Fitting a nanobody to a helix end and an open loop

The site posed a mixed chemical problem. On this DUF3303 family protein from the Terrabacteria group, a helix runs into a loop beside a strand, placing greasy side chains among lysines and exposed backbone. A binder has to cover the nonpolar surface while offering partners to polar groups that lose their water.

Target: MLFQVNYTTRAGGSAKENEESAKRTLALFSKWSPPAGMDVKSFHARADGRGGTVVVETDDVKVLLDGPSKFGAINEFEVVPVIDIAEAVPILTEGIAWTESIS

Starting nanobody: DVQLVESGGGSVQAGGSLRLSCAASGKTLNIFIMGWFRQAPGKEREGVAAGSKIDGTTYYADSVKGRFTVSLDNAENTVYLQMNSLKPEDTALYYCAARRFGWDVDYWPERVRYWGQGTQVTVSS

Folding the sequences together gives this model.
């Protein structure tokens, strides 16, 4: 199953507090590796510096909690199941056809 | 889905040198650390050396410091181990290994996910 994991930096306080949070984030991330069962397909930082996006494949949704459990105080996490567009289009098309068949 | 292929193992006399190499292929996305483990007969596998692609830092086990040098070729996804002043106690099966993310080499022995088949190094007295 594919998931899109979006994380954004939580709004902080002073410039000093934000700098310390950024240093802490890099220190934690420098020691982080994905848990067993998490297949990272892509990982990109936002160009505005306020977070990033990860695409993960896994058969065990529990592994998706690893990031939020370690980084949740620093980042807000959004975890969304996603479908390849080639698989999604036929389903959407059939759904539309069904609604149009109802008088 | 990551493949690691070692080469350069063999037999040498004590005091000799060997150079191991390992190329990574396949899903190499975010492999930040590559390095080497070894396992002698009857002993546990141990971390030998590693290098970080991110900050260029290196890790060495105490038993090999000053004798072994690890280096990375980022363009080729290849790690090397230059082994000098070899001793009979260095005789082992040497494994190439890689870790995605976590570029701090002080954590090298942990969370290694990708392993090569191993290449034999034999040092005779």
């Amino acid at each position: 199953m594919l998931f899109q994991v979006n994380y954004t930096t939580r709004a902080g306080g002073s410039a000093k507090e934000n700098e310390e949070s950024a240093k802490r984030t890099l220190a934690l991330f420098s020691k982080w590796s994905p848990p067993a069962g998490m297949d990272v397909k892509s990982f990109h930082a936002r160009a505005d510096g306020r977070g990033g996006t990860v695409v993960v494949e896994t058969d065990d949704v529990k592994v998706l909690l690893d990031g939020p459990s370690k980084f949740g105080a620093i980042n807000e996490f959004e975890v969304v199941p996603v479908i390849d567009i080639a698989e999604a289009v036929p389903i959407l098309t059939e759904g539309i056809a069904w609604t149009e068949s109802i008088s | 889905d990551v493949q690691l292929v070692e080469s350069g193992g063999g037999s040498v006399q004590a005091g000799g040198s060997l150079r191991l190499s390992c190329a990574a292929s396949g899903k190499t996305l975010n492999i930040f650390i590559m390095g080497w483990f070894r396992q002698a007969p009857g002993k546990e596998r141990e971390g030998v050396a590693a290098g970080s692609k991110i900050d260029g830092t290196t890790y060495y086990a105490d038993s090999v410091k000053g004798r072994f040098t690890v280096s990375l070729d980022n363009a080729e996804n290849t790690v090397y181990l230059q082994m000098n002043s070899l001793k009979p106690e260095d005789t082992a099966l040497y494994y190439c290994a890689a870790r995605r993310f976590g570029w701090d080499v002080d954590y090298w022995p942990e969370r290694v996910r990708y392993w090569g088949q191993g290449t034999q190094v034999t040092v005779s007295s």

Numbering is sequential along each chain, not an antibody scheme. All structures and binding effects here were predicted by computation, and none was measured.

The nanobody initially made contact mainly through its CDR3 loop. Each candidate was built from, and compared with, the best design so far, called the parent.

1. Predicted affinity after Phe101→Trp/Asp104→His stood far below the parent's. In CDR3, Phe101 had rested against target Phe29, Trp32, Pro34, Val40 and Phe43, while Asp104 formed a salt bridge with target Lys31. The candidate had no reliable pose, and neither mutation could be blamed alone.

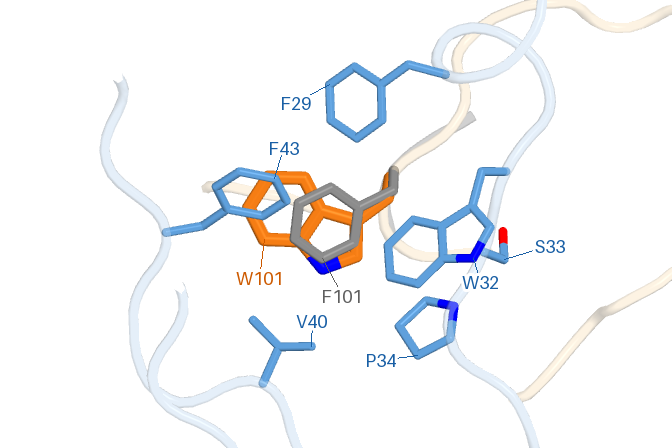
Phe101→Trp near target Phe29, Trp32 and Phe43, with the old side chain gray, the new one orange and target residues blue. Throughout, dashed lines are the polar contacts of just the one model drawn; only those that persist from model to model count as bonds in the text.

2. With Asn30→Ser/Trp103→Phe, computed affinity seemed about the same as the parent's. Binder position 30, in CDR1, lost a glancing contact with target Phe43. The smaller ring at CDR3 position 103 traded target Phe29 for Leu26 and kept its backbone hydrogen bond to target Ser30. The parent stayed.

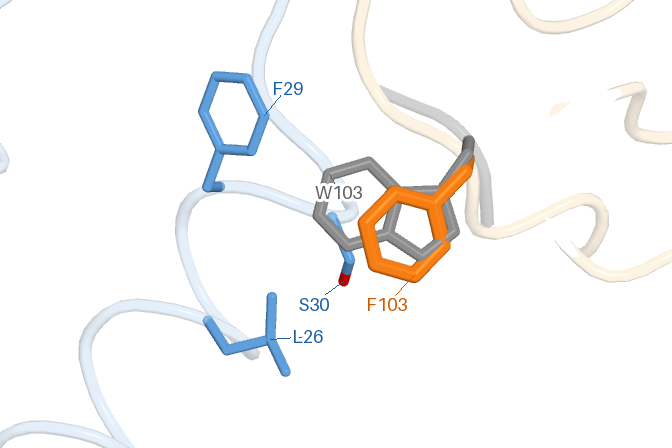
Trp103→Phe beside target Leu26, Phe29 and Ser30.

3. The Arg111→Asn variant was predicted to bind more tightly and became the parent. This CDR3 arginine had hydrogen-bonded to the backbone of target Ser33, but also sat near target Lys70. Asparagine only grazed Ser33, so relief of charge repulsion may have outweighed the lost bond.

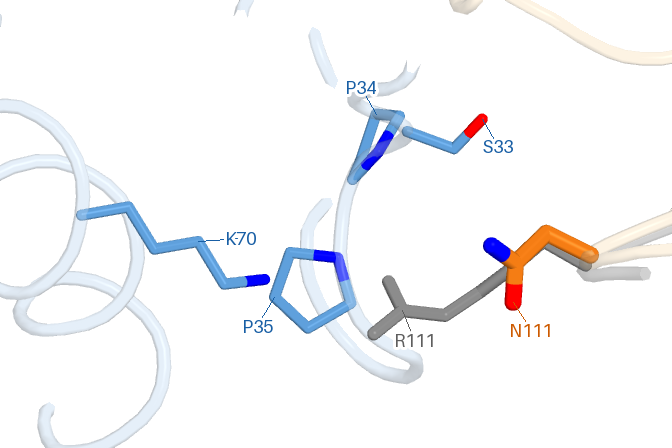
Arg111→Asn with target Ser33, Pro34 and Lys70.

4. Phe101→Trp/Arg113→Met was expected to weaken the complex greatly. Tryptophan kept most of the nonpolar contacts but lost target Phe29, perhaps fitting poorly because of its bulk. At CDR3 position 113, methionine could not replace arginine's hydrogen bond to the backbone of target Pro34. Either change could have been responsible.

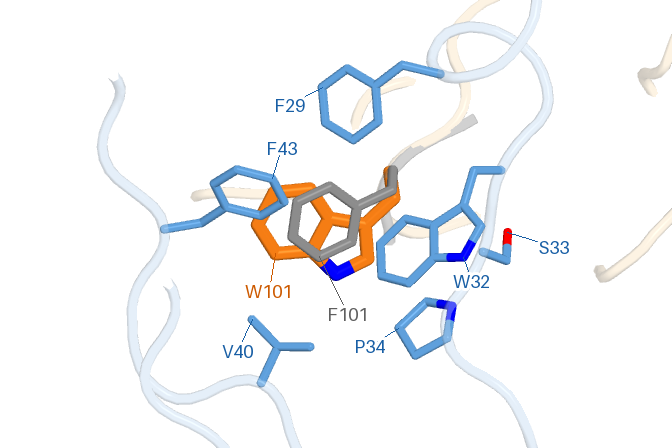
Phe101→Trp among target Phe29, Trp32, Pro34, Val40 and Phe43.

5. Following Trp103→Glu/Asp104→Ser, the binder was predicted to hold the target far less tightly. The pair removed both the ring lying on target Phe29 and Ser30 and the charge facing target Lys31. No dependable pose emerged to show which mattered more.

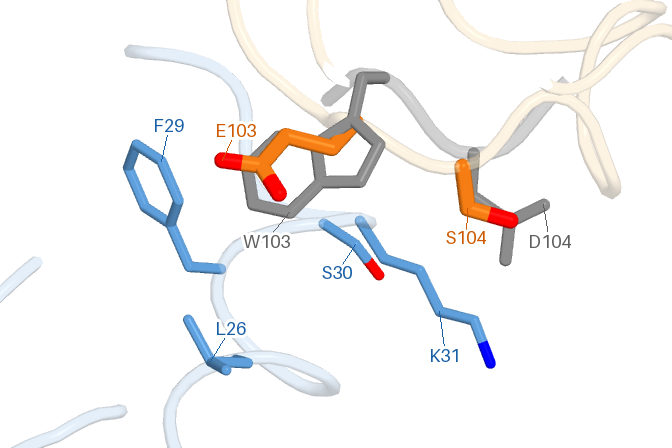
Trp103→Glu/Asp104→Ser near target Phe29, Ser30 and Lys31.

6. Modelled affinity after Trp103→Phe alone fell below the parent's. Phenylalanine still touched target Phe29 and Ser30 and kept the backbone bond, though binder Arg113 lost its bond to target Pro34. The smaller ring may have fitted less well here than in candidate 2, which had a different parent and a second mutation.

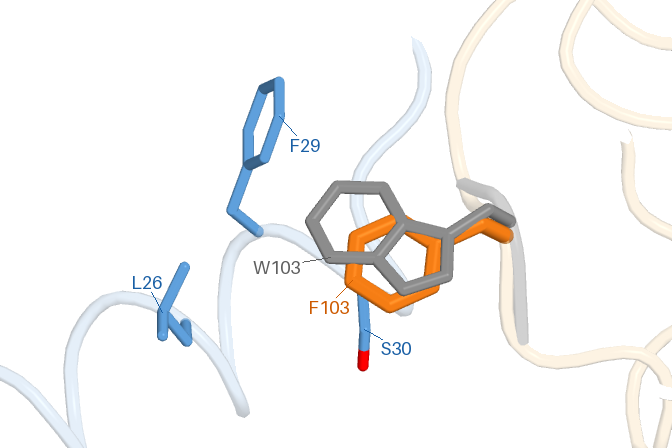
Trp103→Phe with target Leu26, Phe29 and Ser30.

7. The Trp103→Gln variant's computed affinity also appeared lower. Glutamine retained the backbone bond to target Ser30 but left target Phe29, and binder Arg113 again released target Pro34. A flexible amide was perhaps a poor substitute for a flat ring against this helix.

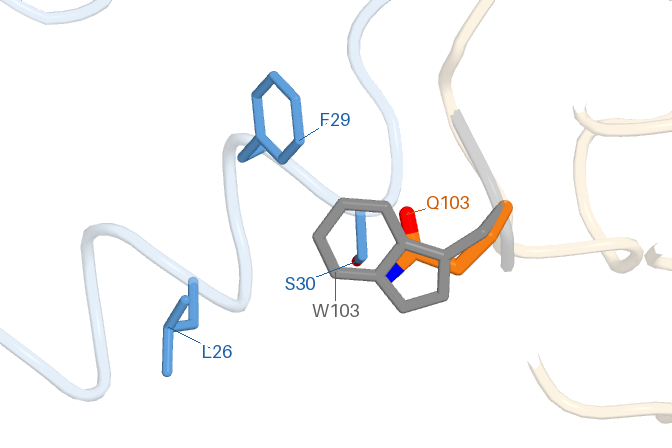
Trp103→Gln alongside target Leu26, Phe29 and Ser30.

8. The complex with Phe101→Gln/Asn111→Lys was modelled as less tight than the parent's. Gln101 lost target Phe29 and Val40, while Lys111 leaned on target Ser33. A polar group in the greasy patch and a restored positive charge at 111 were both plausible costs.

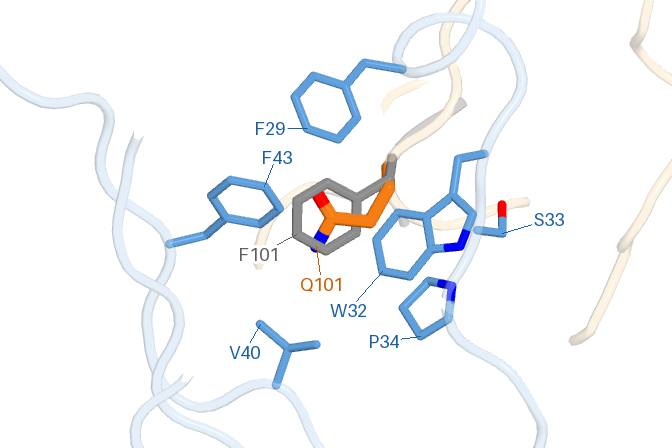
Phe101→Gln facing target Phe29, Trp32, Val40 and Phe43.

9. Asp104→Pro was expected to weaken the complex severely, and no convincing pose was found. Aspartate had supplied a salt bridge to target Lys31 and a backbone hydrogen bond to target Ser30. Proline lacks both the charge and a backbone NH, and may also have bent the loop.

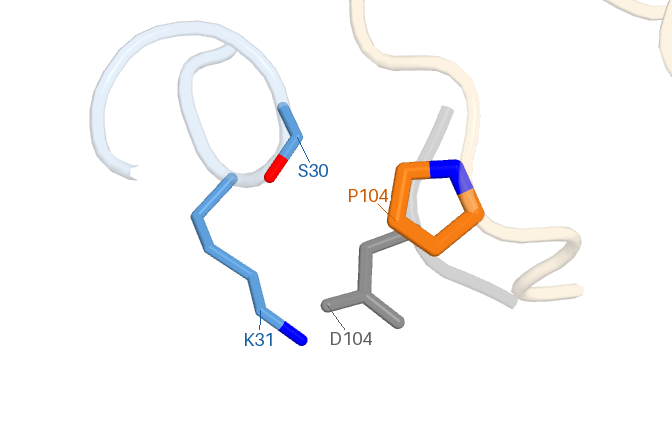
Asp104→Pro next to target Ser30 and Lys31.

10. Following Asp104→Glu, predicted binding was weaker. Glutamate kept the backbone bond to target Ser30 and added another hydrogen bond there, but lost the salt bridge to target Lys31. The extra methylene apparently misplaced the charge.

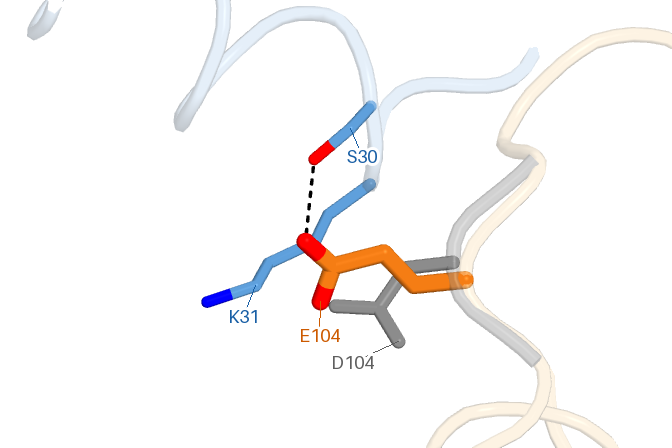
Asp104→Glu beside target Ser30 and Lys31.

11. Computed affinity after Gly102→Ser stood below the parent's. This CDR3 position kept its backbone bond to target Trp32, while serine added a hydrogen bond to target Ser30 and contact with Lys31. Those gains did not explain the drop; the loop may need a backbone shape that glycine adopts most easily.

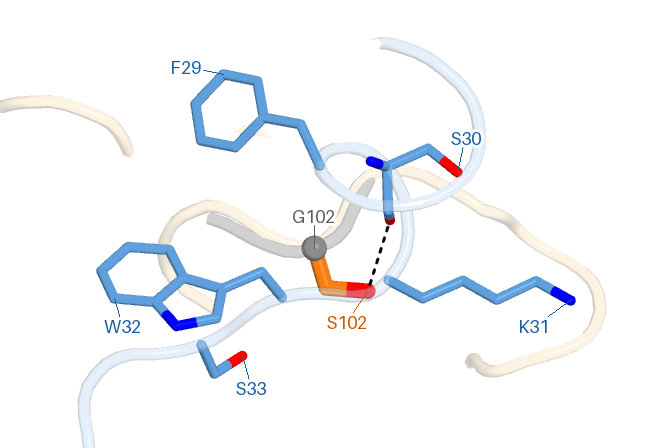
Gly102→Ser near target Ser30, Lys31 and Trp32.

12. The Trp103→Leu variant's predicted affinity was far lower, with no trustworthy pose. Hydrophobicity alone seemed insufficient against target Phe29 and Ser30, where a branched side chain could not reproduce tryptophan's flat face.

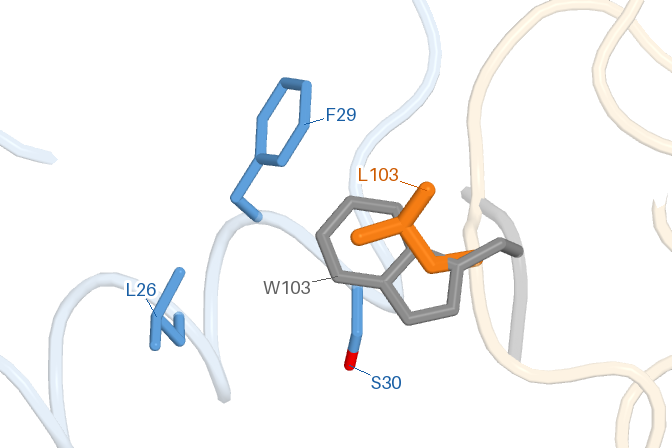
Trp103→Leu with target Leu26, Phe29 and Ser30.

13. The Arg100→Glu variant was computed to bind more tightly and became the parent. This CDR3 residue kept its backbone bond to target Ser33 and gained contact with Pro34. Binder Lys27 and Asn30 now bonded to the backbone of target Val40, Lys27 no longer sat close to target Lys41, and binder Arg113 switched from target Pro34 to Met38. Reversing the charge may have let neighboring residues settle more favorably.

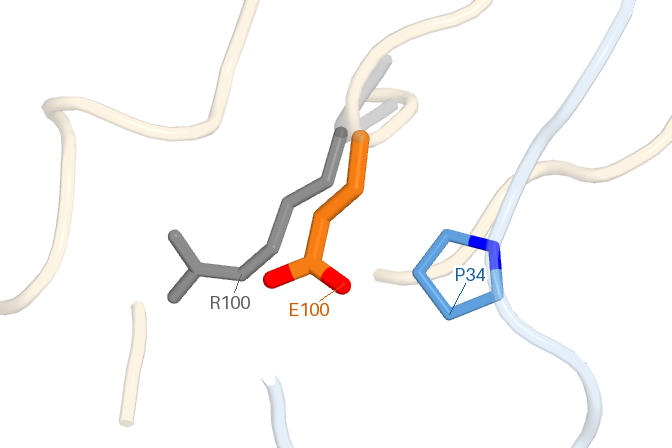
Arg100→Glu beside target Pro34.

14. Leu29→Asp/Pro109→Glu was expected to strengthen the complex, and both mutations were carried forward. Neither binder position, in CDR1 and CDR3 respectively, steadily touched the target before or after. Binder Arg99 gained hydrogen bonds to target Lys31 and Ser33, while Asp104 lost packing against Lys31 but kept the salt bridge. Any benefit was presumably indirect, through loop shape or overall charge.

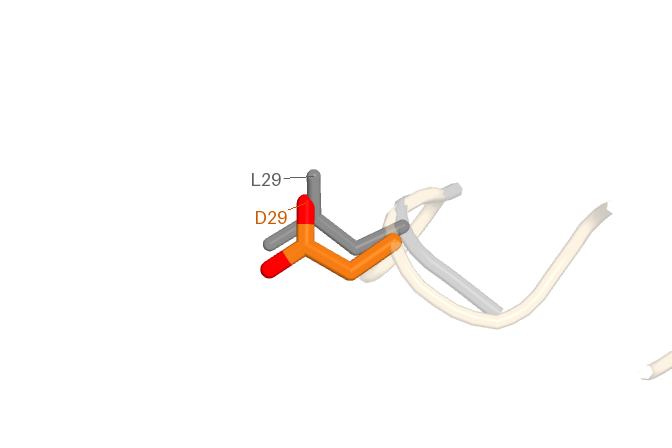
Leu29→Asp, with no target residue close enough to be drawn.

15. Following Trp103→His, the binder was predicted to hold about as tightly as the parent, which stayed. Histidine kept the backbone bond and packing with target Ser30 but lost Phe29. Since phenylalanine had kept Phe29 in candidate 6 and still fared worse, that contact alone could not explain this position's preferences.

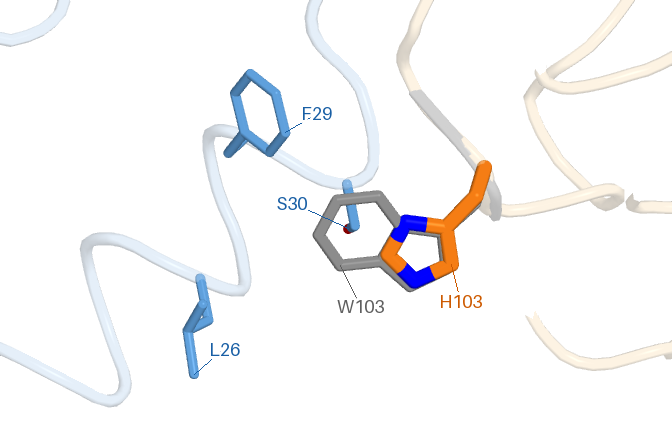
Trp103→His near target Leu26, Phe29 and Ser30.

16. Modelled affinity after Gly102→Gln/Tyr107→Glu stood below the parent's. Gln102 kept the backbone bond to target Trp32 and touched target Lys31, which CDR3 position 107 no longer contacted. Binder Asp106 gained a salt bridge to Lys31, but Phe101 slipped off target Phe29. This fitted a preference for glycine at 102, although losing tyrosine may also have contributed.

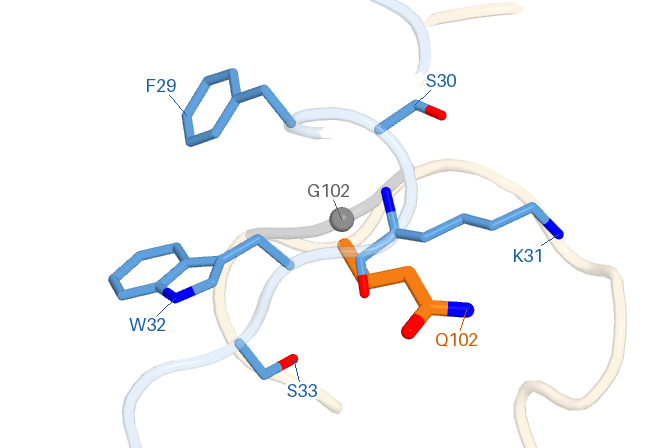
Gly102→Gln among target Phe29, Lys31 and Trp32.

17. The Glu100→Arg reversion's computed affinity appeared lower than the parent's. Arginine gained a salt bridge to target Asp39 and a bond to the backbone of Val40, but lost contact with Pro34, and binder Asn30 lost its own bond to Val40. The new salt bridge seemingly did not repay that rearrangement, in agreement with candidate 13.

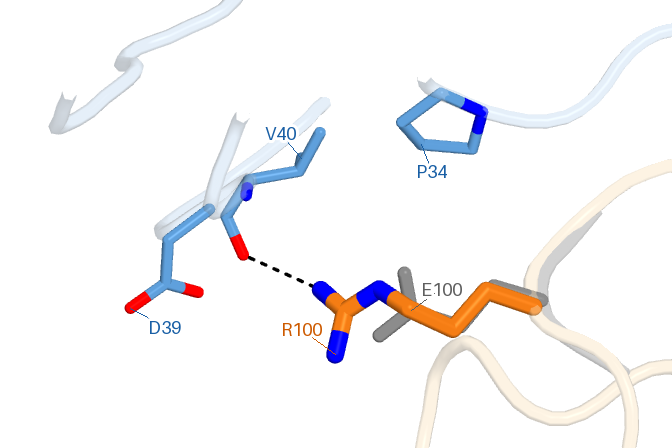
Glu100→Arg with target Pro34, Asp39 and Val40.

The best design was candidate 14, carrying Leu29→Asp/Arg100→Glu/Pro109→Glu/Arg111→Asn. Its predicted binding was far better than the starting nanobody's, with moderate confidence in the modelled interface.

Final nanobody: DVQLVESGGGSVQAGGSLRLSCAASGKTDNIFIMGWFRQAPGKEREGVAAGSKIDGTTYYADSVKGRFTVSLDNAENTVYLQMNSLKPEDTALYYCAAREFGWDVDYWEENVRYWGQGTQVTVSS

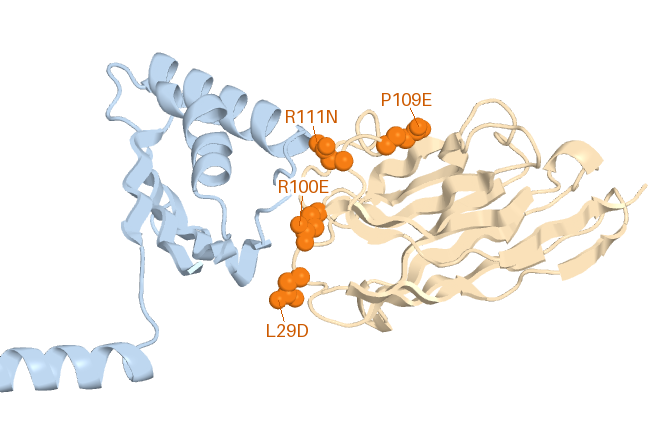
The whole final complex, with the target pale blue, the binder pale orange and side chains that differ from the start as orange spheres.

The predictions favored keeping binder residues 101 to 104 as the core, with the backbone of 102 to 104 bonded to target Trp32 and Ser30. That meant phenylalanine at 101 for the nonpolar patch around target Phe29, Trp32 and Phe43, glycine at 102, tryptophan or possibly histidine at 103, and a short aspartate at 104 to meet target Lys31. Binder Arg99, Tyr107 and Arg113 supplied surrounding contacts, though none was tested alone.

At the edges, the predictions favored less positive charge: glutamate at 100, neutral asparagine at 111, and the acidic pair at 29 and 109. They disfavored arginine at 100 or 111, a side chain at 102, nonaromatic residues at 103, and proline or a longer acid at 104, even when the substitution added a hydrogen bond or salt bridge.